Target: Type VII secretion system protein EssD-like domain-containing protein, from Eubacteriales.

Target sequence: MGLFDLFKKKRNVSFAEIDSIEKAKEECRKGNLERMHIMSPIFGGSDDDSNILYVPVGINRIKEGYDDILADLVKQGKARSFDCTPEYKGNSAVPSKITITSGKDGVEVFKQTINVW

Starting antibody Fv, numbered sequentially along each chain: VH: EVQLVESGGGLVQPGRSLRLSCTASGFTFNNIYMDWVRQAPGKGLEWVAEILNFQGTIHTEYAESVKGRFTISRDDSKSIVYLQMNSLRTEDTALYYCTRLNYSITPGTASFAMDVWGKGTTVTVSS VL: DIQMTQSPSSVSASVGDRVTITCRASQSISSYLNWYQQKPGKAPKLLIYKASSLASGVPSRFSGSGSGTDFTLTISSLQPEDFASYFCQQNNKTPWTFGGGTKVEME

Structure prediction before any mutation:
């Protein structure tokens, strides 16, 4: 067994098998998942568990990029609300898809979908 | 504990002015929508005005019935929202509630709702 | 303005009854509808947001459903503390408008 074989034991996570928040938190402690705010602190979002999704590493950076765009739209007065809508496969507690929409007065000005797994 | 306390209500004659205050405590006031909602005696609820201060930019909205007469403002250093009511009319008689419009959140979703209400301050406009 | 028509205006009911309250919007509001409970002499309290999500601390006997223009609040088994007035409110488009209310009274 060479040094190369040790490194191929990287993260190997079956998201379908993470079927509870407790398991998602454990995978987060292992570094296989990360915390993602539904409502960013930019908008006054808290660290309460109700405001947290557990997502694969890398997904939060995409969400943060969208939060920056949303902040600019709010500052311009073009957006007032936003929705963050996760979709799940089976009993998994890890979203498979996240759709973020925003608008004002019934007019949608932002829609992006993150395909997670 | 999260709390909103209104003050400044009273009895005034038509055409006069009154300024309501709402003091907030127990939460981070920055970047939060604050609203006024009124309830005439024995009647339903009517939204009056809304204010957001987002990163130094102020956004306001008004009900048509008060536009041009009422002005909503805020002092974030004191956590206070104001409602300046000019040219008062008898139909402005109501209990005025201060509300926080905030995200109500469950895992995987967030939507705005008036999640905190004060007890209200009474405004009576009568000759 | 989006008009919210709420029915019935009042209902007489007994503890244990199933109570259903309806709210109709004059145009589509998607799922941007909240429900509030108001007891006599008190401020309103958030009950349901986004048509069907229970606010924190709200008992599971309360449920909401609907999208578009037609919405329903259901109390599956009425309790003594549920005698109150109930208001729907749309938050799709300013001005934010409320239904006229439904008073749930003890029979």

All structures and binding effects described here come from computation, and none has been measured.

## Round 1: VH 108, 110 and VL 94

VH G108D/A110P with VL T94K scores far below the starting design, which remains the parent. In the parent, VL T94 hydrogen-bonds to target D105, while the small VH G108 and A110 lie lightly against the target's F82–P86 strand. The variant cannot be placed reliably on the target, so its contacts are unknown and no single mutation can be blamed.

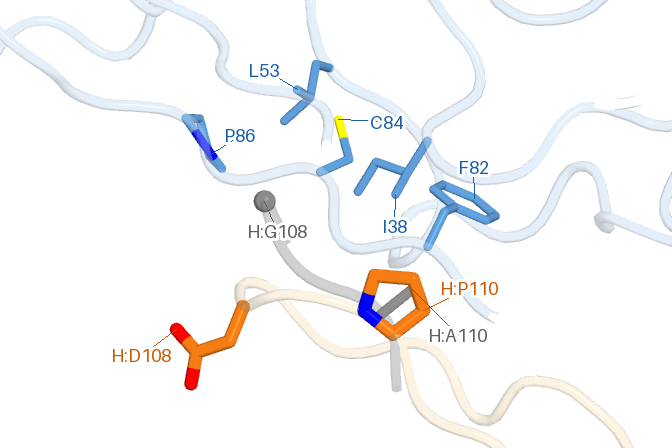
VH G108D/A110P near target I38, L53, F82, C84 and P86, with old side chains gray, new ones orange and target residues blue. Here and below, any dashes link polar atoms that lie close in one sampled model; a bond that most other predictions lack is treated as absent in the text.

## Round 2: VH 108 and VL 92

VH G108P with VL N92G scores level with the parent and is not kept. The proline packs against target P86, which glycine only grazes, while VL 92 loses its backbone hydrogen bond to target G106. The effects may cancel, or both may be small.

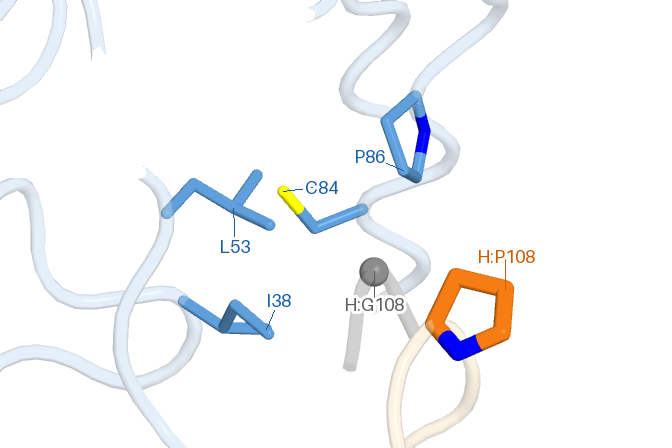
VH G108P beside target I38, L53, C84 and P86.

## Round 3: VH 105–107

VH I105Q/T106Y/P107T leaves the modelled interaction essentially unchanged, and the parent stays. VH Q105 trades packing against target S50 and N51 for hydrogen bonds to target S46 and S50. VH Y106 only brushes the surface and T107 makes no lasting contact, suggesting a tolerant stretch of CDR-H3.

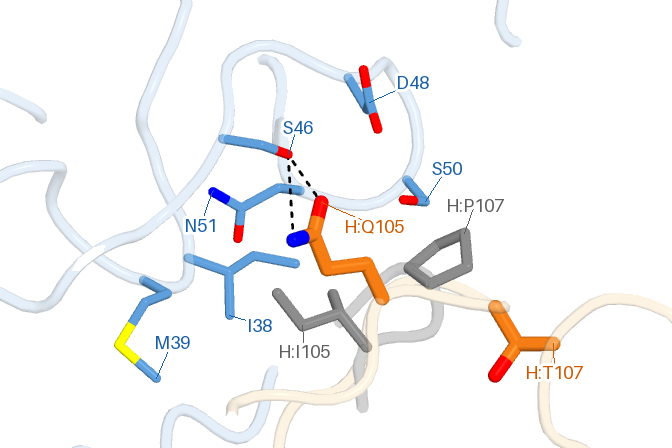
VH I105Q/P107T with target I38, M39, S46, D48, S50 and N51.

## Round 4: VH 33

With VH Y33A, the modelled interaction gets weaker, and the mutation is dropped. Tyrosine packs against target R80, which alanine hardly reaches, and VL W96 also loses its contact with that arginine. Aromatic rings pair well with arginine's flat, charged end, which probably explains the cost.

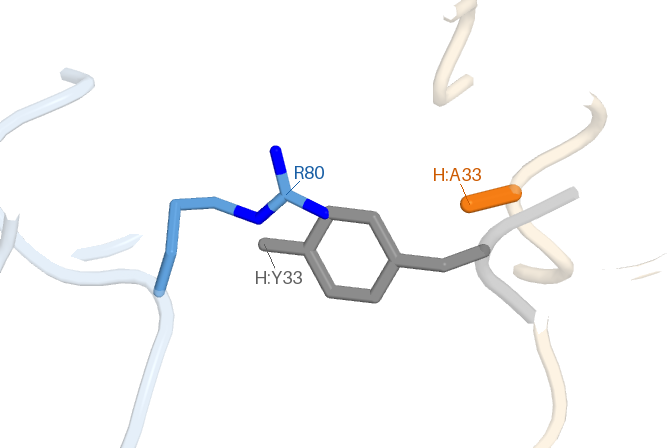
VH Y33A next to target R80.

## Round 5: VH 105

VH I105S scores about the same as the parent and is set aside. A hydrogen bond to the target S50 backbone replaces packing against S50 and N51, and VH F112 gains contact with target M39. A hydrophobic side chain seems optional at VH 105.

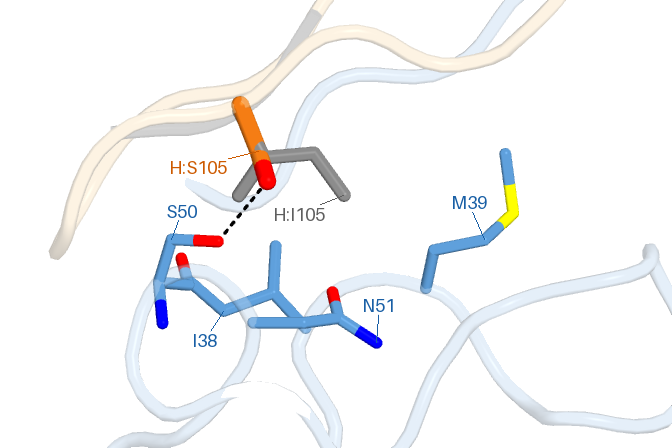
VH I105S among target I38, M39, S50 and N51.

## Round 6: VH 55

VH Q55H makes no appreciable difference to the modelled interaction, so glutamine stays. Histidine hydrogen-bonds to the backbone of target I42, where glutamine only skims I42 and K75. The new bond may merely replace one to water.

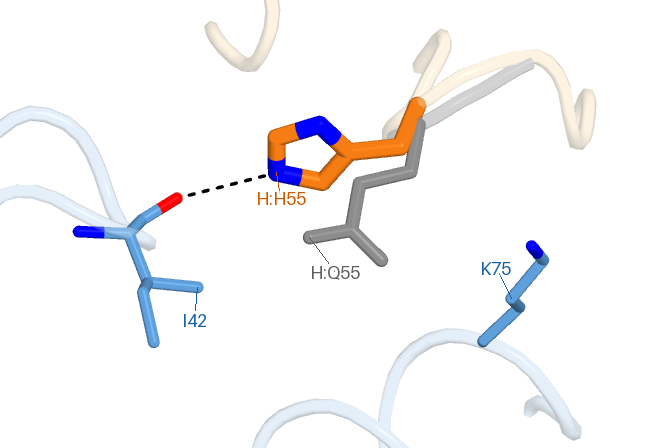
VH Q55H with target I42 and K75.

## Round 7: VH 105 and 108

VH I105V/G108N scores on a par with the parent and is not adopted. The shorter valine still packs against target N51 but no longer against S50. Asparagine, like the glycine it replaces, sits loosely near target C84–P86.

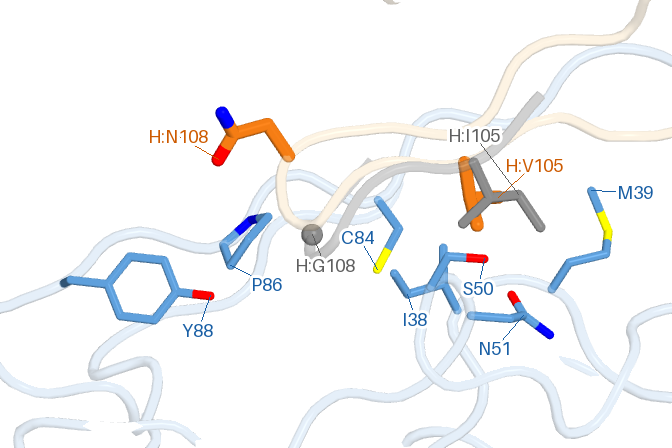
VH I105V/G108N near target S50, N51, C84, P86 and Y88.

## Round 8: VH 54 and 107

VH F54P/P107E scores below the parent and is discarded. VH F54 spans a largely hydrophobic helical patch of target I42, F43, A71, V74 and K75, of which proline retains only F43. VH E107 finds no stable partner, and contacts shift at VH N31, Y103 and I105. Losing the aromatic ring is the likeliest cause, though it is not tested alone.

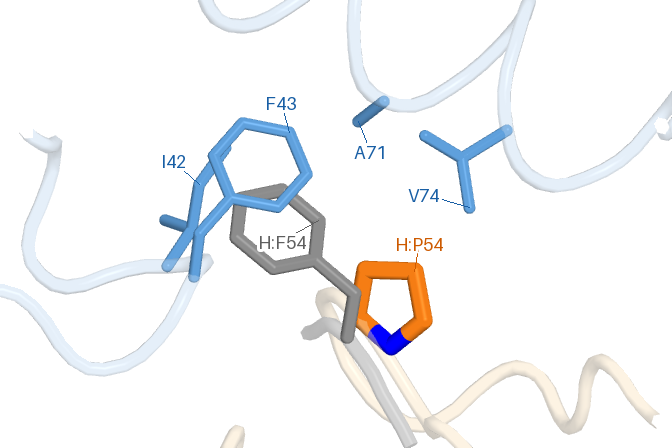
VH F54P with target I42, F43, A71 and V74, the old binder overlaid on the new pose.

## Round 9: VH 54 and 59

The modelled interaction gets much weaker with VH F54Y/H59W, and the parent stands. Before mutation, VH F54 covers the helical patch and VH H59 hydrogen-bonds to the target V74 backbone. Both replacements are larger and might crowd this surface, but the variant has no dependable pose to confirm it.

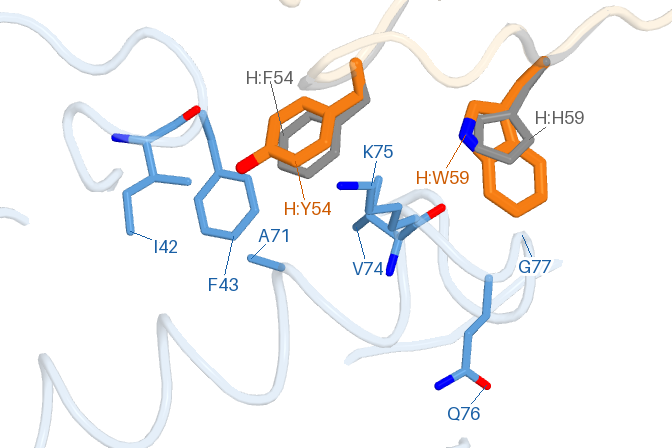
VH F54Y/H59W overlaid on the parent's pose, near target I42, F43, A71, V74 and K75.

## Round 10: VL 92

VL N92D scores even with the parent and is not carried forward. The backbone hydrogen bond to target G106 fades to a glancing contact. As in round 2, that bond appears dispensable.

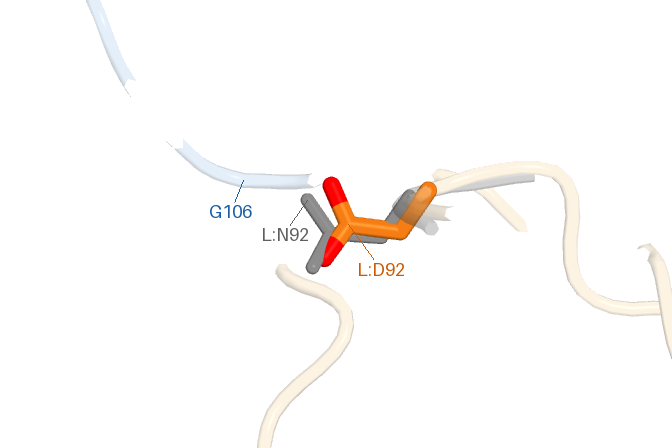
VL N92D beside target G106.

## Round 11: VH 31, 101 and VL 96

With VH N31Y/L101E and VL W96F, the modelled interaction gets stronger, and this variant becomes the parent. VH 31 gives up a hydrogen bond to the target I42 backbone, instead packing against target F43 and V74 and bonding to the R80 backbone. VH E101 forms a salt bridge with target R80, which leucine scarcely meets. VL F96 preserves the packing against that arginine, and VH Q55 gains contact with target K75. Both the added ring and the charge pairing plausibly help, but their shares cannot be separated.

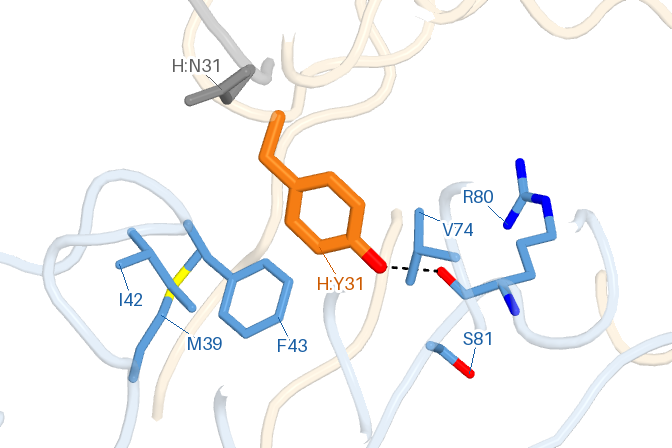
VH N31Y among target M39, I42, F43, V74, R80 and S81.

## Round 12: VH 59, 103 and 108

VH H59Q/Y103F/G108I scores level with the new parent, which is retained. VH Q59 keeps histidine's hydrogen bond to the target V74 backbone but loses that to K75. VH F103 still packs against target M39 and F82, without tyrosine's bond to the F82 backbone. Gains such as VH I108 resting on target P86 may offset these losses.

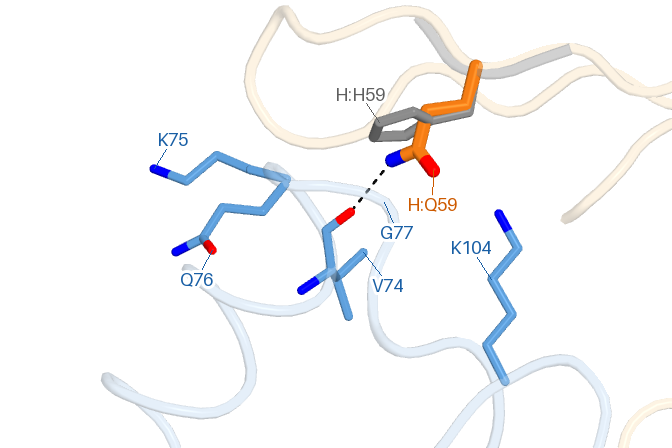
VH H59Q with target V74, K75, Q76, G77 and K104.

## Round 13: VH 33

VH Y33N scores far below the parent and is rejected. Like alanine, asparagine hardly reaches target R80. VH Y31 also loses its hold on target V74 and R80, and VH Y103 trades its bond to target F82 for contacts with G45 and S46. The VH Y33 ring therefore seems to help position its neighbours too.

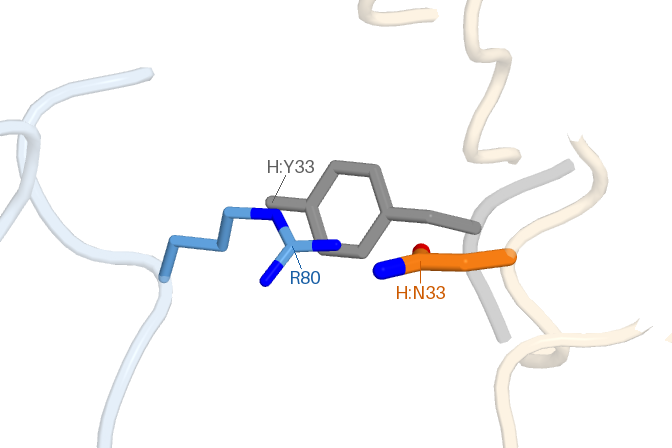
VH Y33N next to target R80.

## Round 14: VH 31 and 103

VH Y31F/Y103F scores above the parent and replaces it. Removing the hydroxyls ends hydrogen bonds to the backbones of target R80 and F82. VH F31 still packs against target F43 and V74, and VH F103 against target M39. These contacts do not explain the gain, although burying the hydroxyls may have cost more than their bonds repaid.

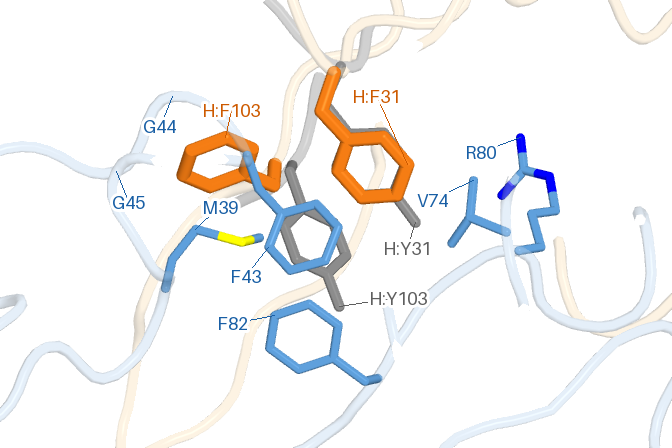
VH Y31F/Y103F near target M39, F43, V74, R80 and F82.

## Round 15: VH 110

VH A110S makes the modelled interaction stronger and joins the parent. Alanine only grazes target F82 and D83, whereas serine hydrogen-bonds to the F82 backbone and engages D83 through both side chain and backbone. A small polar residue appears to suit this strand well enough to outweigh the lost salt bridge between VL K50 and target D83.

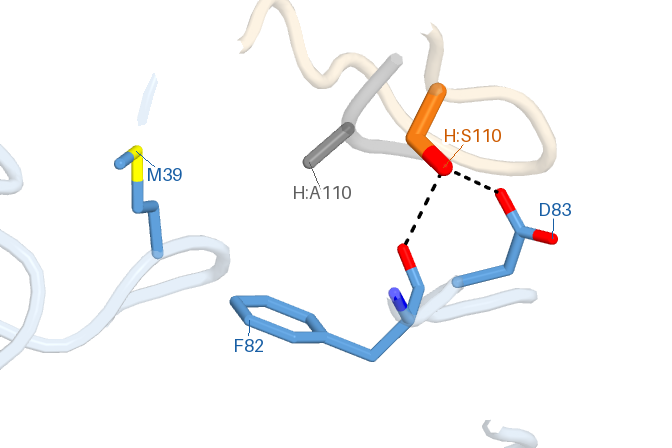
VH A110S beside target M39, F82 and D83.

## Round 16: VH 30 and 33

VH N30Y/Y33R leaves the modelled interaction much weaker and is not kept. VH Y30 loses asparagine's faint contact with target P41–G44. VH R33 still packs against target R80 but brings positive charges together, and contacts with target K75 and F82 are lost elsewhere. Repulsion probably compounds the loss of the ring, though VH N30Y may contribute.

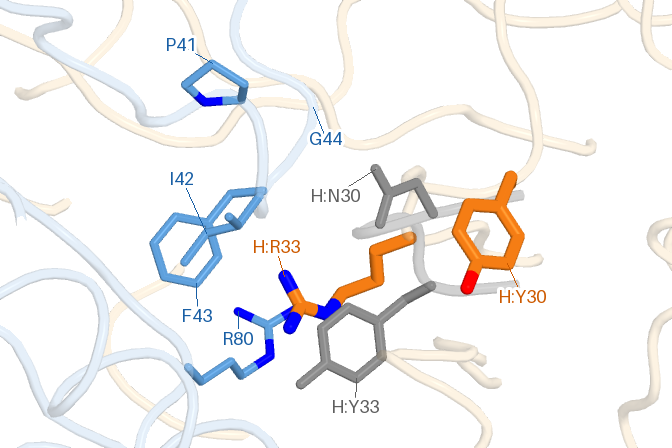
VH N30Y/Y33R with target P41, I42, F43, G44 and R80.

## The resulting design

The best design comes from round 15 and scores far above the start, with a confidently predicted interface. It carries VH N31F/L101E/Y103F/A110S and VL W96F.

Final sequence: VH: EVQLVESGGGLVQPGRSLRLSCTASGFTFNFIYMDWVRQAPGKGLEWVAEILNFQGTIHTEYAESVKGRFTISRDDSKSIVYLQMNSLRTEDTALYYCTRENFSITPGTSSFAMDVWGKGTTVTVSS VL: DIQMTQSPSSVSASVGDRVTITCRASQSISSYLNWYQQKPGKAPKLLIYKASSLASGVPSRFSGSGSGTDFTLTISSLQPEDFASYFCQQNNKTPFTFGGGTKVEME

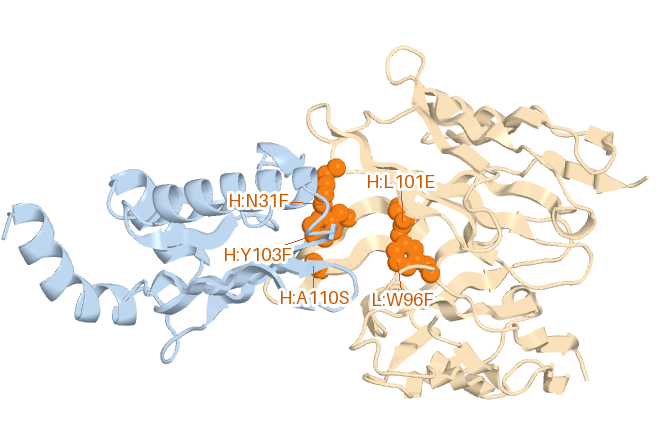
The final complex, with the target pale blue, the binder pale orange and side chains that differ from the start as orange spheres.

## What the predictions favor

Around target R80, the predictions favor aromatic rings and acids: VH Y33, VH F112 and VL F96 for packing, and VH E50 and E101 for salt bridges. The hydrophobic surface suits phenylalanine, with VH F31 and F54 against target F43 and V74, and VH F103 against target M39 and F82. At target F82–D83, a small hydrogen-bonding residue, VH S110, is preferred to alanine.

VH H59 bonds to the backbone of target V74 and K75, and VH E61 pairs with target K104, though neither is tested alone. VH 55, VH 105 and VL 92 tolerate the substitutions tried without any predicted gain.

Above all, the predictions argue against replacing VH Y33 with a small or positively charged residue. VH F54P, VH F54Y/H59W and VH G108D/A110P with VL T94K also warrant caution, though they score below the parent only as tested in combinations. An extra hydrogen bond alone does not assure a stronger modelled interaction.